An antibody Fv against a DUF3253 domain-containing protein

A helical methionine lay at the centre of the chosen site on the DUF3253 domain-containing protein from Fulvivirga sedimenti, within reach of both chains of the starting antibody Fv. All structures and binding effects described here were predicted by computation, and none was measured in a laboratory.

Target sequence: MIAADQIKSAILAMGKRKGLNSPFPLSDVAKELDPVNWEELMEPVNLVAEVLIMQGYIKKEGDFIALMVGKEKYP

Starting design: VH: EVKLVESGGGLGQPGGSLRLSCATSGFKFSLYVLNWARQPPGKALEWLGFIFDLLGDSTTEYSASVKGRFTISRDNSQGILYLQMNTLRAEDSATYYCARISSLRFDYWGQGTSVTVSS VL: DVLMTQTPLSLPVSLGDQASISCRFSQSPEDDGFNDYREWYLQKSGQSPKLLIYKISNRASGVPDRFSGSGSGTDFTLKISRVEAEDLGVYYCFQRYRAQFTFGGGTKLEIK

This is the structural model for those sequences.
Amino acid sequence: MIAADQIKSAILAMGKRKGLNSPFPLSDVAKELDPVNWEELMEPVNLVAEVLIMQGYIKKEGDFIALMVGKEKYP
Amino acid sequence: EVKLVESGGGLGQPGGSLRLSCATSGFKFSLYVLNWARQPPGKALEWLGFIFDLLGDSTTEYSASVKGRFTISRDNSQGILYLQMNTLRAEDSATYYCARISSLRFDYWGQGTSVTVSS
Amino acid sequence: DVLMTQTPLSLPVSLGDQASISCRFSQSPEDDGFNDYREWYLQKSGQSPKLLIYKISNRASGVPDRFSGSGSGTDFTLKISRVEAEDLGVYYCFQRYRAQFTFGGGTKLEIK
């Protein structure tokens, strides 16, 4: 069972690697965390992503996300 | 049936404390972002903060108006959301609502509990 | 911080009238088209708020098609094509920008 903090870290790390102008789907995060059972991770990944959006760390349009401006240096 | 019921409102003193509760039922409490908002008499709604707790990891955010004075917490085993209000001020007088977020939208609200802080 | 102005504060109507309610920000909080969480809520007397419109123009489940939302730039608008008695109450616009959750000041839709 993957902890919410691991999911948060994976989303933010992928955003840092991609940069502000390279949006990515949340399924890429799920696949990185568990390539075999990633579909089962989509619900918790989406929930953690929603919290990160509410906190202002990431932005979402449709199925794609990216870091918010000024969050490229998330610890 | 999704249900949220606030309680614990009443009369408070400036500088004092109150603790509000929100009893929930009809949904898996741990899977949702839970929020507090308030509405002073005859005035607009104001969001106060949220809590999200997944597998022991807890995340909170607060509005600037209450940060440092109010604390949101939850008891996942009982499905209860709490608001601890410290350092009460007259401007904290309002009806307090708990609300659930699903898909980044408030979809269910409680009926509210009234707080009056005497001046 | 984003300041939100909702107009009008009171909107007296006759049943069957068209109604229009507007919200304006001091500046656009969305720089690139992501995170557009402009919403409308209705609070009927003695009730909790209920979602009507999300992402500017999408009707929530069960909301009649006489409700429509639109917006661009710093403005967004709710329109009711034919007001019915069940539509009376206080309308709130809402926006989230980063960790800032802001309701508008409200518009009371009431009978003349």

Residues are numbered sequentially along each chain, not by an antibody scheme. The methionine, target M54, was surrounded by heavy-chain V33, F50, I101 and L104 and by light-chain R96 and F101. The heavy-chain CDR-H2 loop covered target L47 and V51 and reached the target's N-terminus, while the light-chain loops extended toward target K59, M68 and V69. Each candidate was made from the running best, initially the starting design, and compared with it.

The first candidate combined heavy-chain T59S with light-chain G33Y and R98D, and it ranked worse. Heavy-chain T59 had rested on target V51, and light-chain G33 had grazed target E61. Light-chain R98 had lain against target G56 and M68 and hydrogen-bonded to the V69 backbone. An aspartate there might have suited nearby target K71, but the candidate could not be placed reliably, and no single mutation could be blamed. All three were discarded.

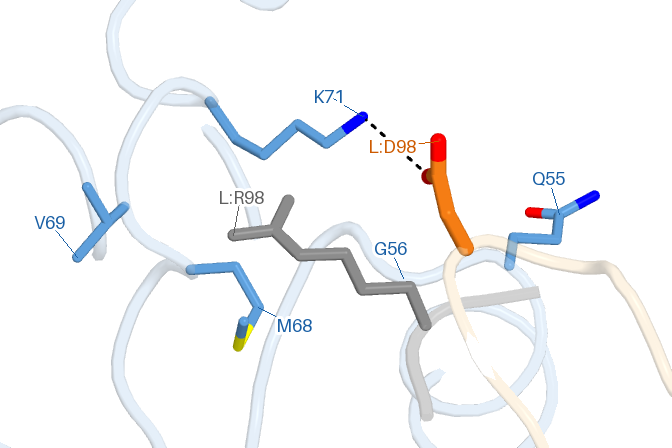
Light-chain R98D is shown with the old side chain in gray, the new one in orange and target Q55, G56, M68, V69 and K71 in blue. Here and below, any dashes link polar atoms that lie close in one sampled model; a bond that most other predictions lack is treated as absent in the text.

Heavy-chain F52L was predicted to bind far more weakly and was rejected. The phenylalanine had covered target L47 and V51, a turn apart on the helix, whereas the leucine variant had no dependable binding geometry. Since leucine is also hydrophobic, the result suggested that this surface needed the size or flat face of the ring.

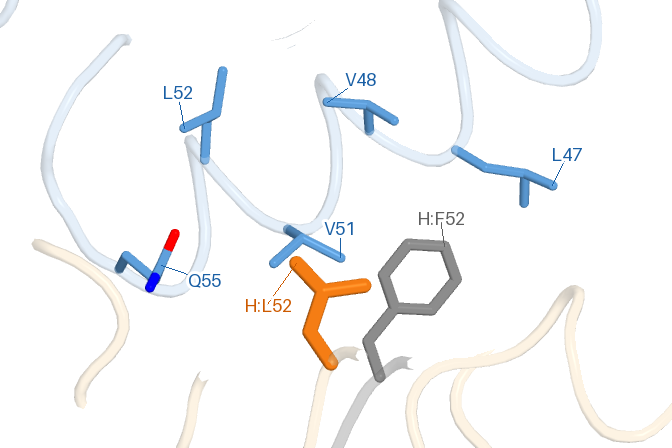
Heavy-chain F52L is laid onto the earlier design's pose, beside target L47, V48, V51, L52 and Q55.

Heavy-chain L31K, in CDR-H1, was expected to enhance affinity. The leucine had only brushed target E43 and L47, but the lysine formed a salt bridge with E43, which probably explained the gain. Elsewhere, heavy-chain D57 lost its hydrogen bond to the target A4 backbone and came near the like charge of D5, while light-chain R98 was no longer close to target K71. This candidate became the running best.

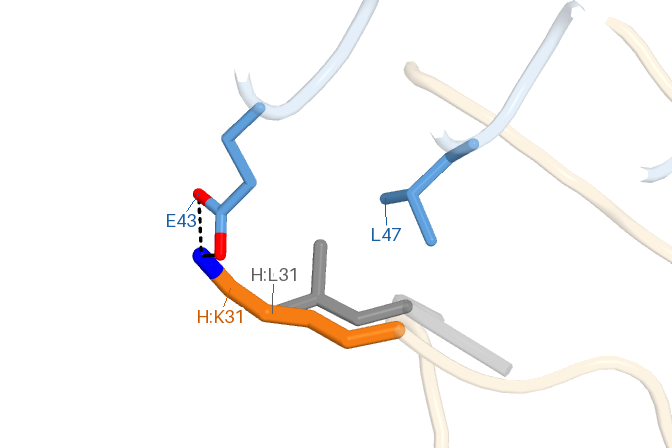
Heavy-chain L31K is shown with target E43 and L47.

Light-chain A99G, in CDR-L3, ranked about the same and was not kept. The alanine had rested against target Q55, while glycine only skimmed M54, Q55 and G56. Heavy-chain D57 regained its bond to target A4, but heavy-chain L55 left target M1, and light-chain R96 lost its packing and hydrogen bond with target I53. These shifts either balanced or mattered little.

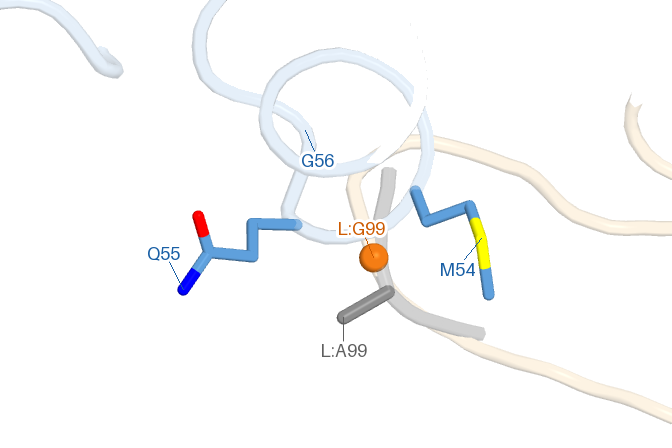
Light-chain A99G is shown with target M54, Q55 and G56.

A candidate carrying heavy-chain L54F, S58V and I101T was predicted to bind more tightly. In CDR-H2, F54 retained the leucine's contact with target A4 and also reached P44, while position 58 made no lasting contact before or after. In CDR-H3, T101 met target M54 as the isoleucine had. Aromatic rings often stack well on proline, making L54F a plausible contributor, but it was never tested alone. All three mutations were carried forward.

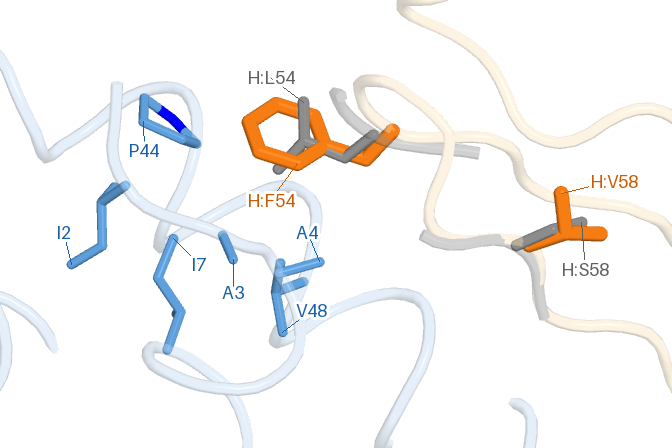
Heavy-chain L54F and S58V are shown with target I2, A3, A4, I7, P44 and V48.

Heavy-chain L104H, in CDR-H3, was expected to reduce affinity and was dropped. Leucine had fitted against target E50, I53 and M54; histidine kept E50 and I53 but lost the methionine. A polar, planar ring was probably a poorer match for this hydrophobic spot than a branched aliphatic side chain.

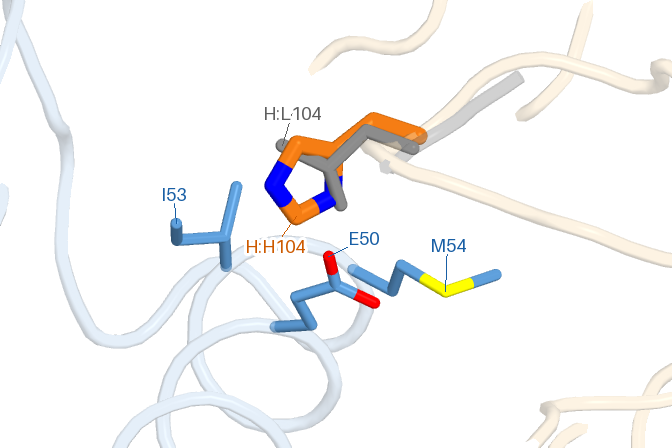
Heavy-chain L104H is shown with target E50, I53 and M54.

With light-chain R96K, in CDR-L3, predicted affinity was essentially unchanged, and the running best stood. Like arginine, lysine lay along target I53 and M54 and donated a hydrogen bond to the I53 backbone. One long, positively charged side chain appeared to substitute for the other.

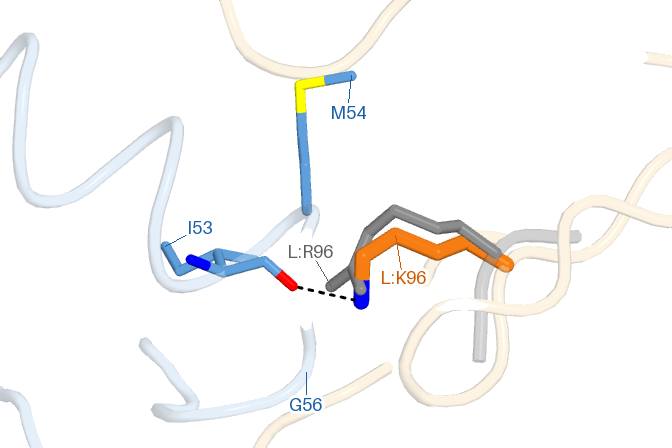
Light-chain R96K is shown with target I53, M54 and G56.

Light-chain G33N, in CDR-L1, ranked level with the running best and was set aside. Glycine had made no persistent contact, and asparagine only grazed target E61. Light-chain E30 also settled against target V69, but these peripheral contacts seemed to add little.

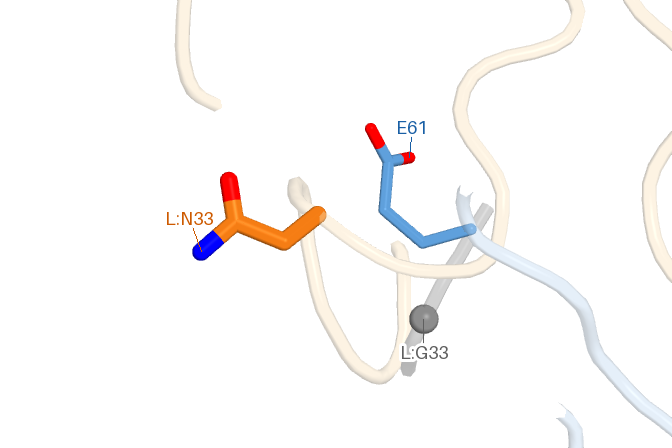
Light-chain G33N is shown near target E61, with the old binder laid onto the new pose.

Light-chain Y37I, also in CDR-L1, was predicted to bind about as tightly and was not adopted. The tyrosine had leaned on target I53, whereas the shorter isoleucine held no regular contact. The ring may have been dispensable because heavy-chain L104 and light-chain R96 also covered that target residue.

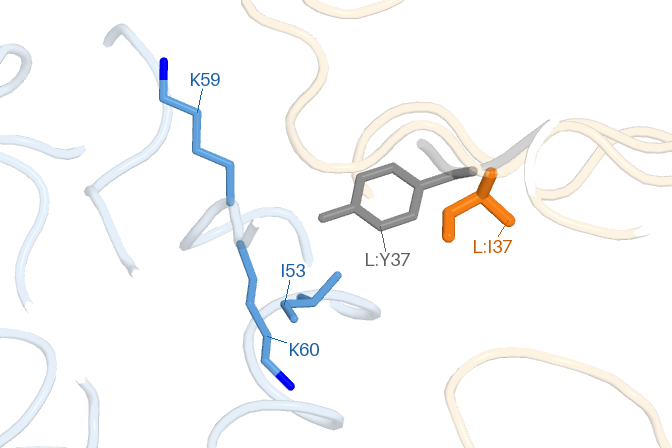
Light-chain Y37I is shown with target I53, K59 and K60.

Heavy-chain L55M and T101V together with light-chain Y37E left the ranking much as it was, and none was retained. Heavy-chain M55 preserved the contact with target M1, and heavy-chain V101, similar in shape to threonine, preserved that with target M54. Light-chain E37 gave up the contact with target I53, as isoleucine had. Each mutation appeared tolerated, although opposing effects could have cancelled.

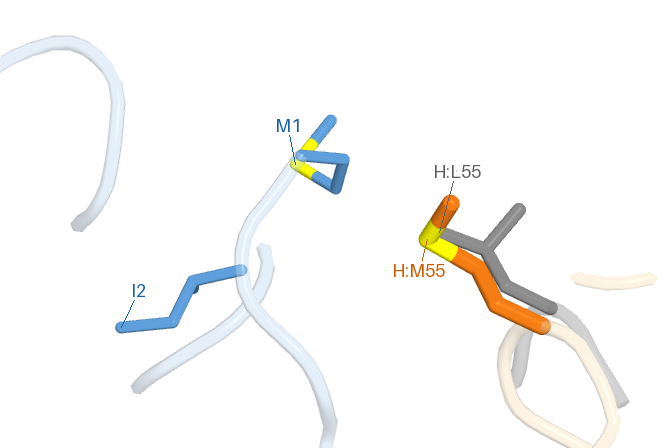
Heavy-chain L55M, from the combined candidate, is shown with target M1 and I2.

On its own, heavy-chain L55M also made no clear difference to expected affinity, so leucine stayed. Both side chains touched target M1 from CDR-H2, suggesting that the target's N-terminus accepted either hydrophobic shape.

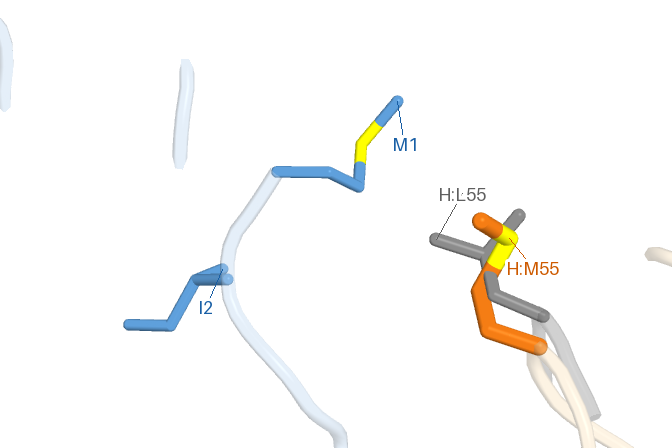
Heavy-chain L55M is shown with target M1 and I2.

Light-chain E30S, in CDR-L1, ranked on a par with the running best and was not carried forward. The glutamate had made only glancing contact with target V69, and serine made none consistently. Neither the length nor the charge of the glutamate seemed important here.

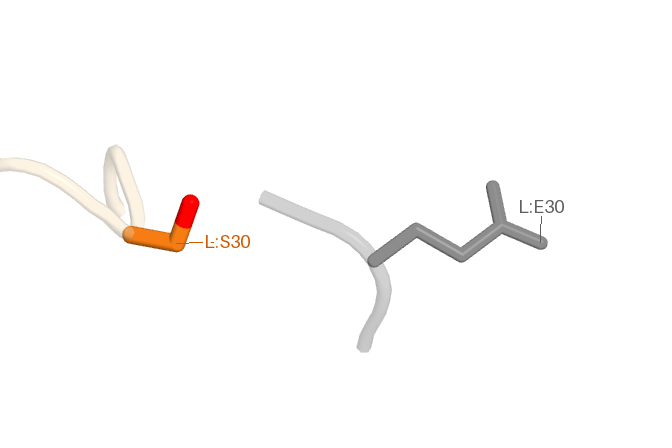
Light-chain E30S is shown with the old binder laid onto the new pose and no target residue close enough to draw.

For light-chain G33S, predicted binding was again about the same, and glycine remained. Unlike glycine, serine rested on target K59. In addition, light-chain D31 formed a salt bridge with that lysine, and light-chain F34 reached target M68. The contacts did not explain why these additions brought no benefit.

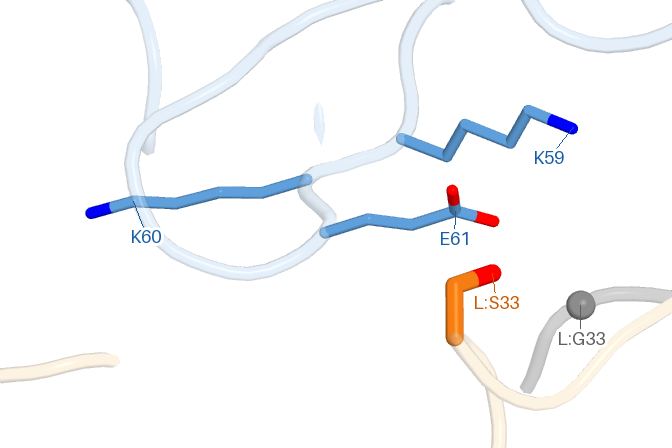
Light-chain G33S is shown with target K59, K60 and E61, with the old binder laid onto the new pose.

Light-chain R96I ranked better and became the running best. The arginine's packing on target I53 and M54 and its hydrogen bond to the I53 backbone gave way to a faint touch on M54, so direct contacts did not account for the gain. Because lysine had behaved like arginine, one possibility was that isoleucine avoided the cost of partly burying a positive charge beside hydrophobic residues.

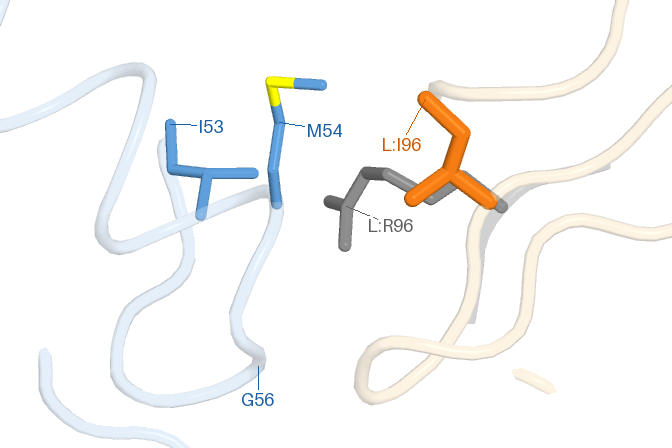
Light-chain R96I is shown with target I53, M54 and G56.

Heavy-chain S103Q, in CDR-H3, was expected to leave affinity about where it was, and serine was kept. The serine had hydrogen-bonded to target E50 through its backbone, whereas glutamine only brushed E50. The longer side chain apparently offered no advantage.

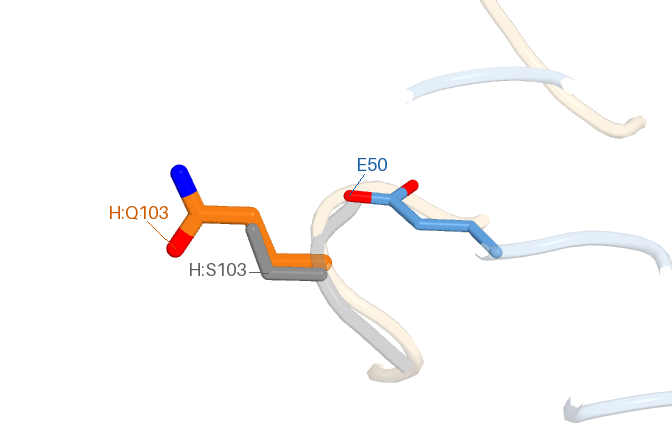
Heavy-chain S103Q is shown with target E50.

Heavy-chain F50I, F52I and D57S, all in CDR-H2, gave a candidate that ranked far worse and was rejected. Position 50 lost its hold on target V51 and M54, and position 52 kept V51 but lost L47. Serine at 57 scarcely reached target A4 and D5, whose backbone the aspartate had hydrogen-bonded. Although heavy-chain F54 gained target V48, heavy-chain E61 and T101 lost their packing on target Q55 and M54, respectively, and heavy-chain S103 lost its bond to target E50. The broad loosening was consistent with the F52L result but could not be assigned to one mutation.

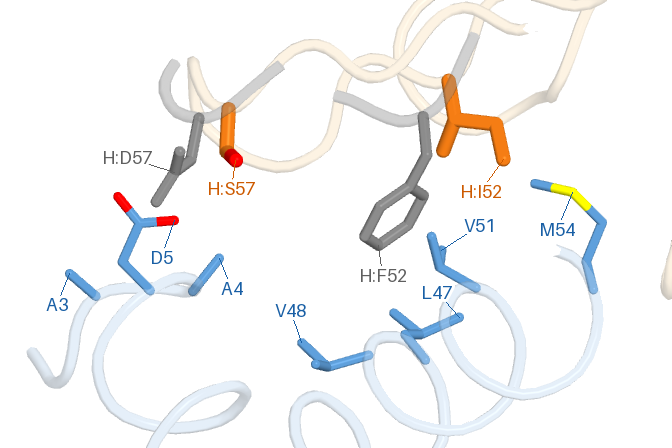
Heavy-chain D57S and F52I are shown with target A3, A4, D5, L47, V48, V51 and M54.

The best design overall carried heavy-chain L31K, L54F, S58V and I101T with light-chain R96I. It ranked far better than the starting design, although its interface was predicted with only moderate confidence.

Final design: VH: EVKLVESGGGLGQPGGSLRLSCATSGFKFSKYVLNWARQPPGKALEWLGFIFDFLGDVTTEYSASVKGRFTISRDNSQGILYLQMNTLRAEDSATYYCARTSSLRFDYWGQGTSVTVSS VL: DVLMTQTPLSLPVSLGDQASISCRFSQSPEDDGFNDYREWYLQKSGQSPKLLIYKISNRASGVPDRFSGSGSGTDFTLKISRVEAEDLGVYYCFQIYRAQFTFGGGTKLEIK

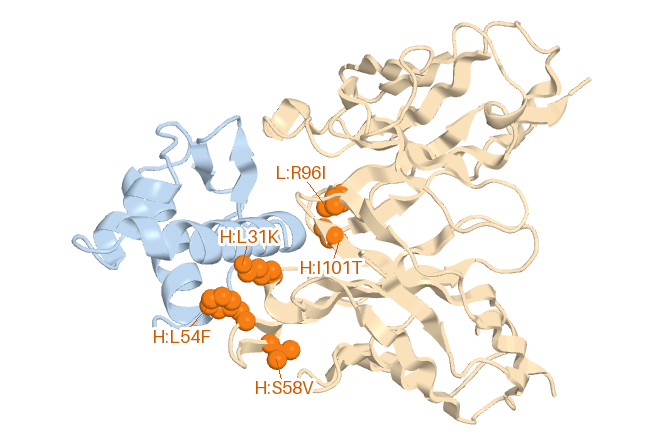
The whole final complex is shown with the target in pale blue, the binder in pale orange and the side chains that differ from the start as orange spheres.

Taken together, the predictions favored a hydrophobic cover over target L47, V51, I53 and M54. In the best design, this came from aromatic heavy-chain F50 and F52 and aliphatic L104, supported by heavy-chain V33, a β-branched residue at heavy-chain 101 and light-chain F101. Single mutations supported heavy-chain F52 and L104 most directly. Beside this core, isoleucine was preferred to a long, positive side chain at light-chain 96.

Around the core, the predictions favored a lysine at heavy-chain 31 facing target E43 and, less certainly, an aromatic ring at heavy-chain 54 against target A4 and P44. Heavy-chain D57 and framework E61 supplied hydrogen bonds to the target's N-terminal backbone and Q55, respectively, and light-chain R98 bonded to the target V69 backbone, though none was tested alone. Single mutations at light-chain 30, 33, 37 and 99 or heavy-chain 55 and 103 offered little. The changes to avoid, by these predictions, were replacing the CDR-H2 rings over the helix with smaller aliphatic side chains and putting a polar ring at heavy-chain 104, next to target M54.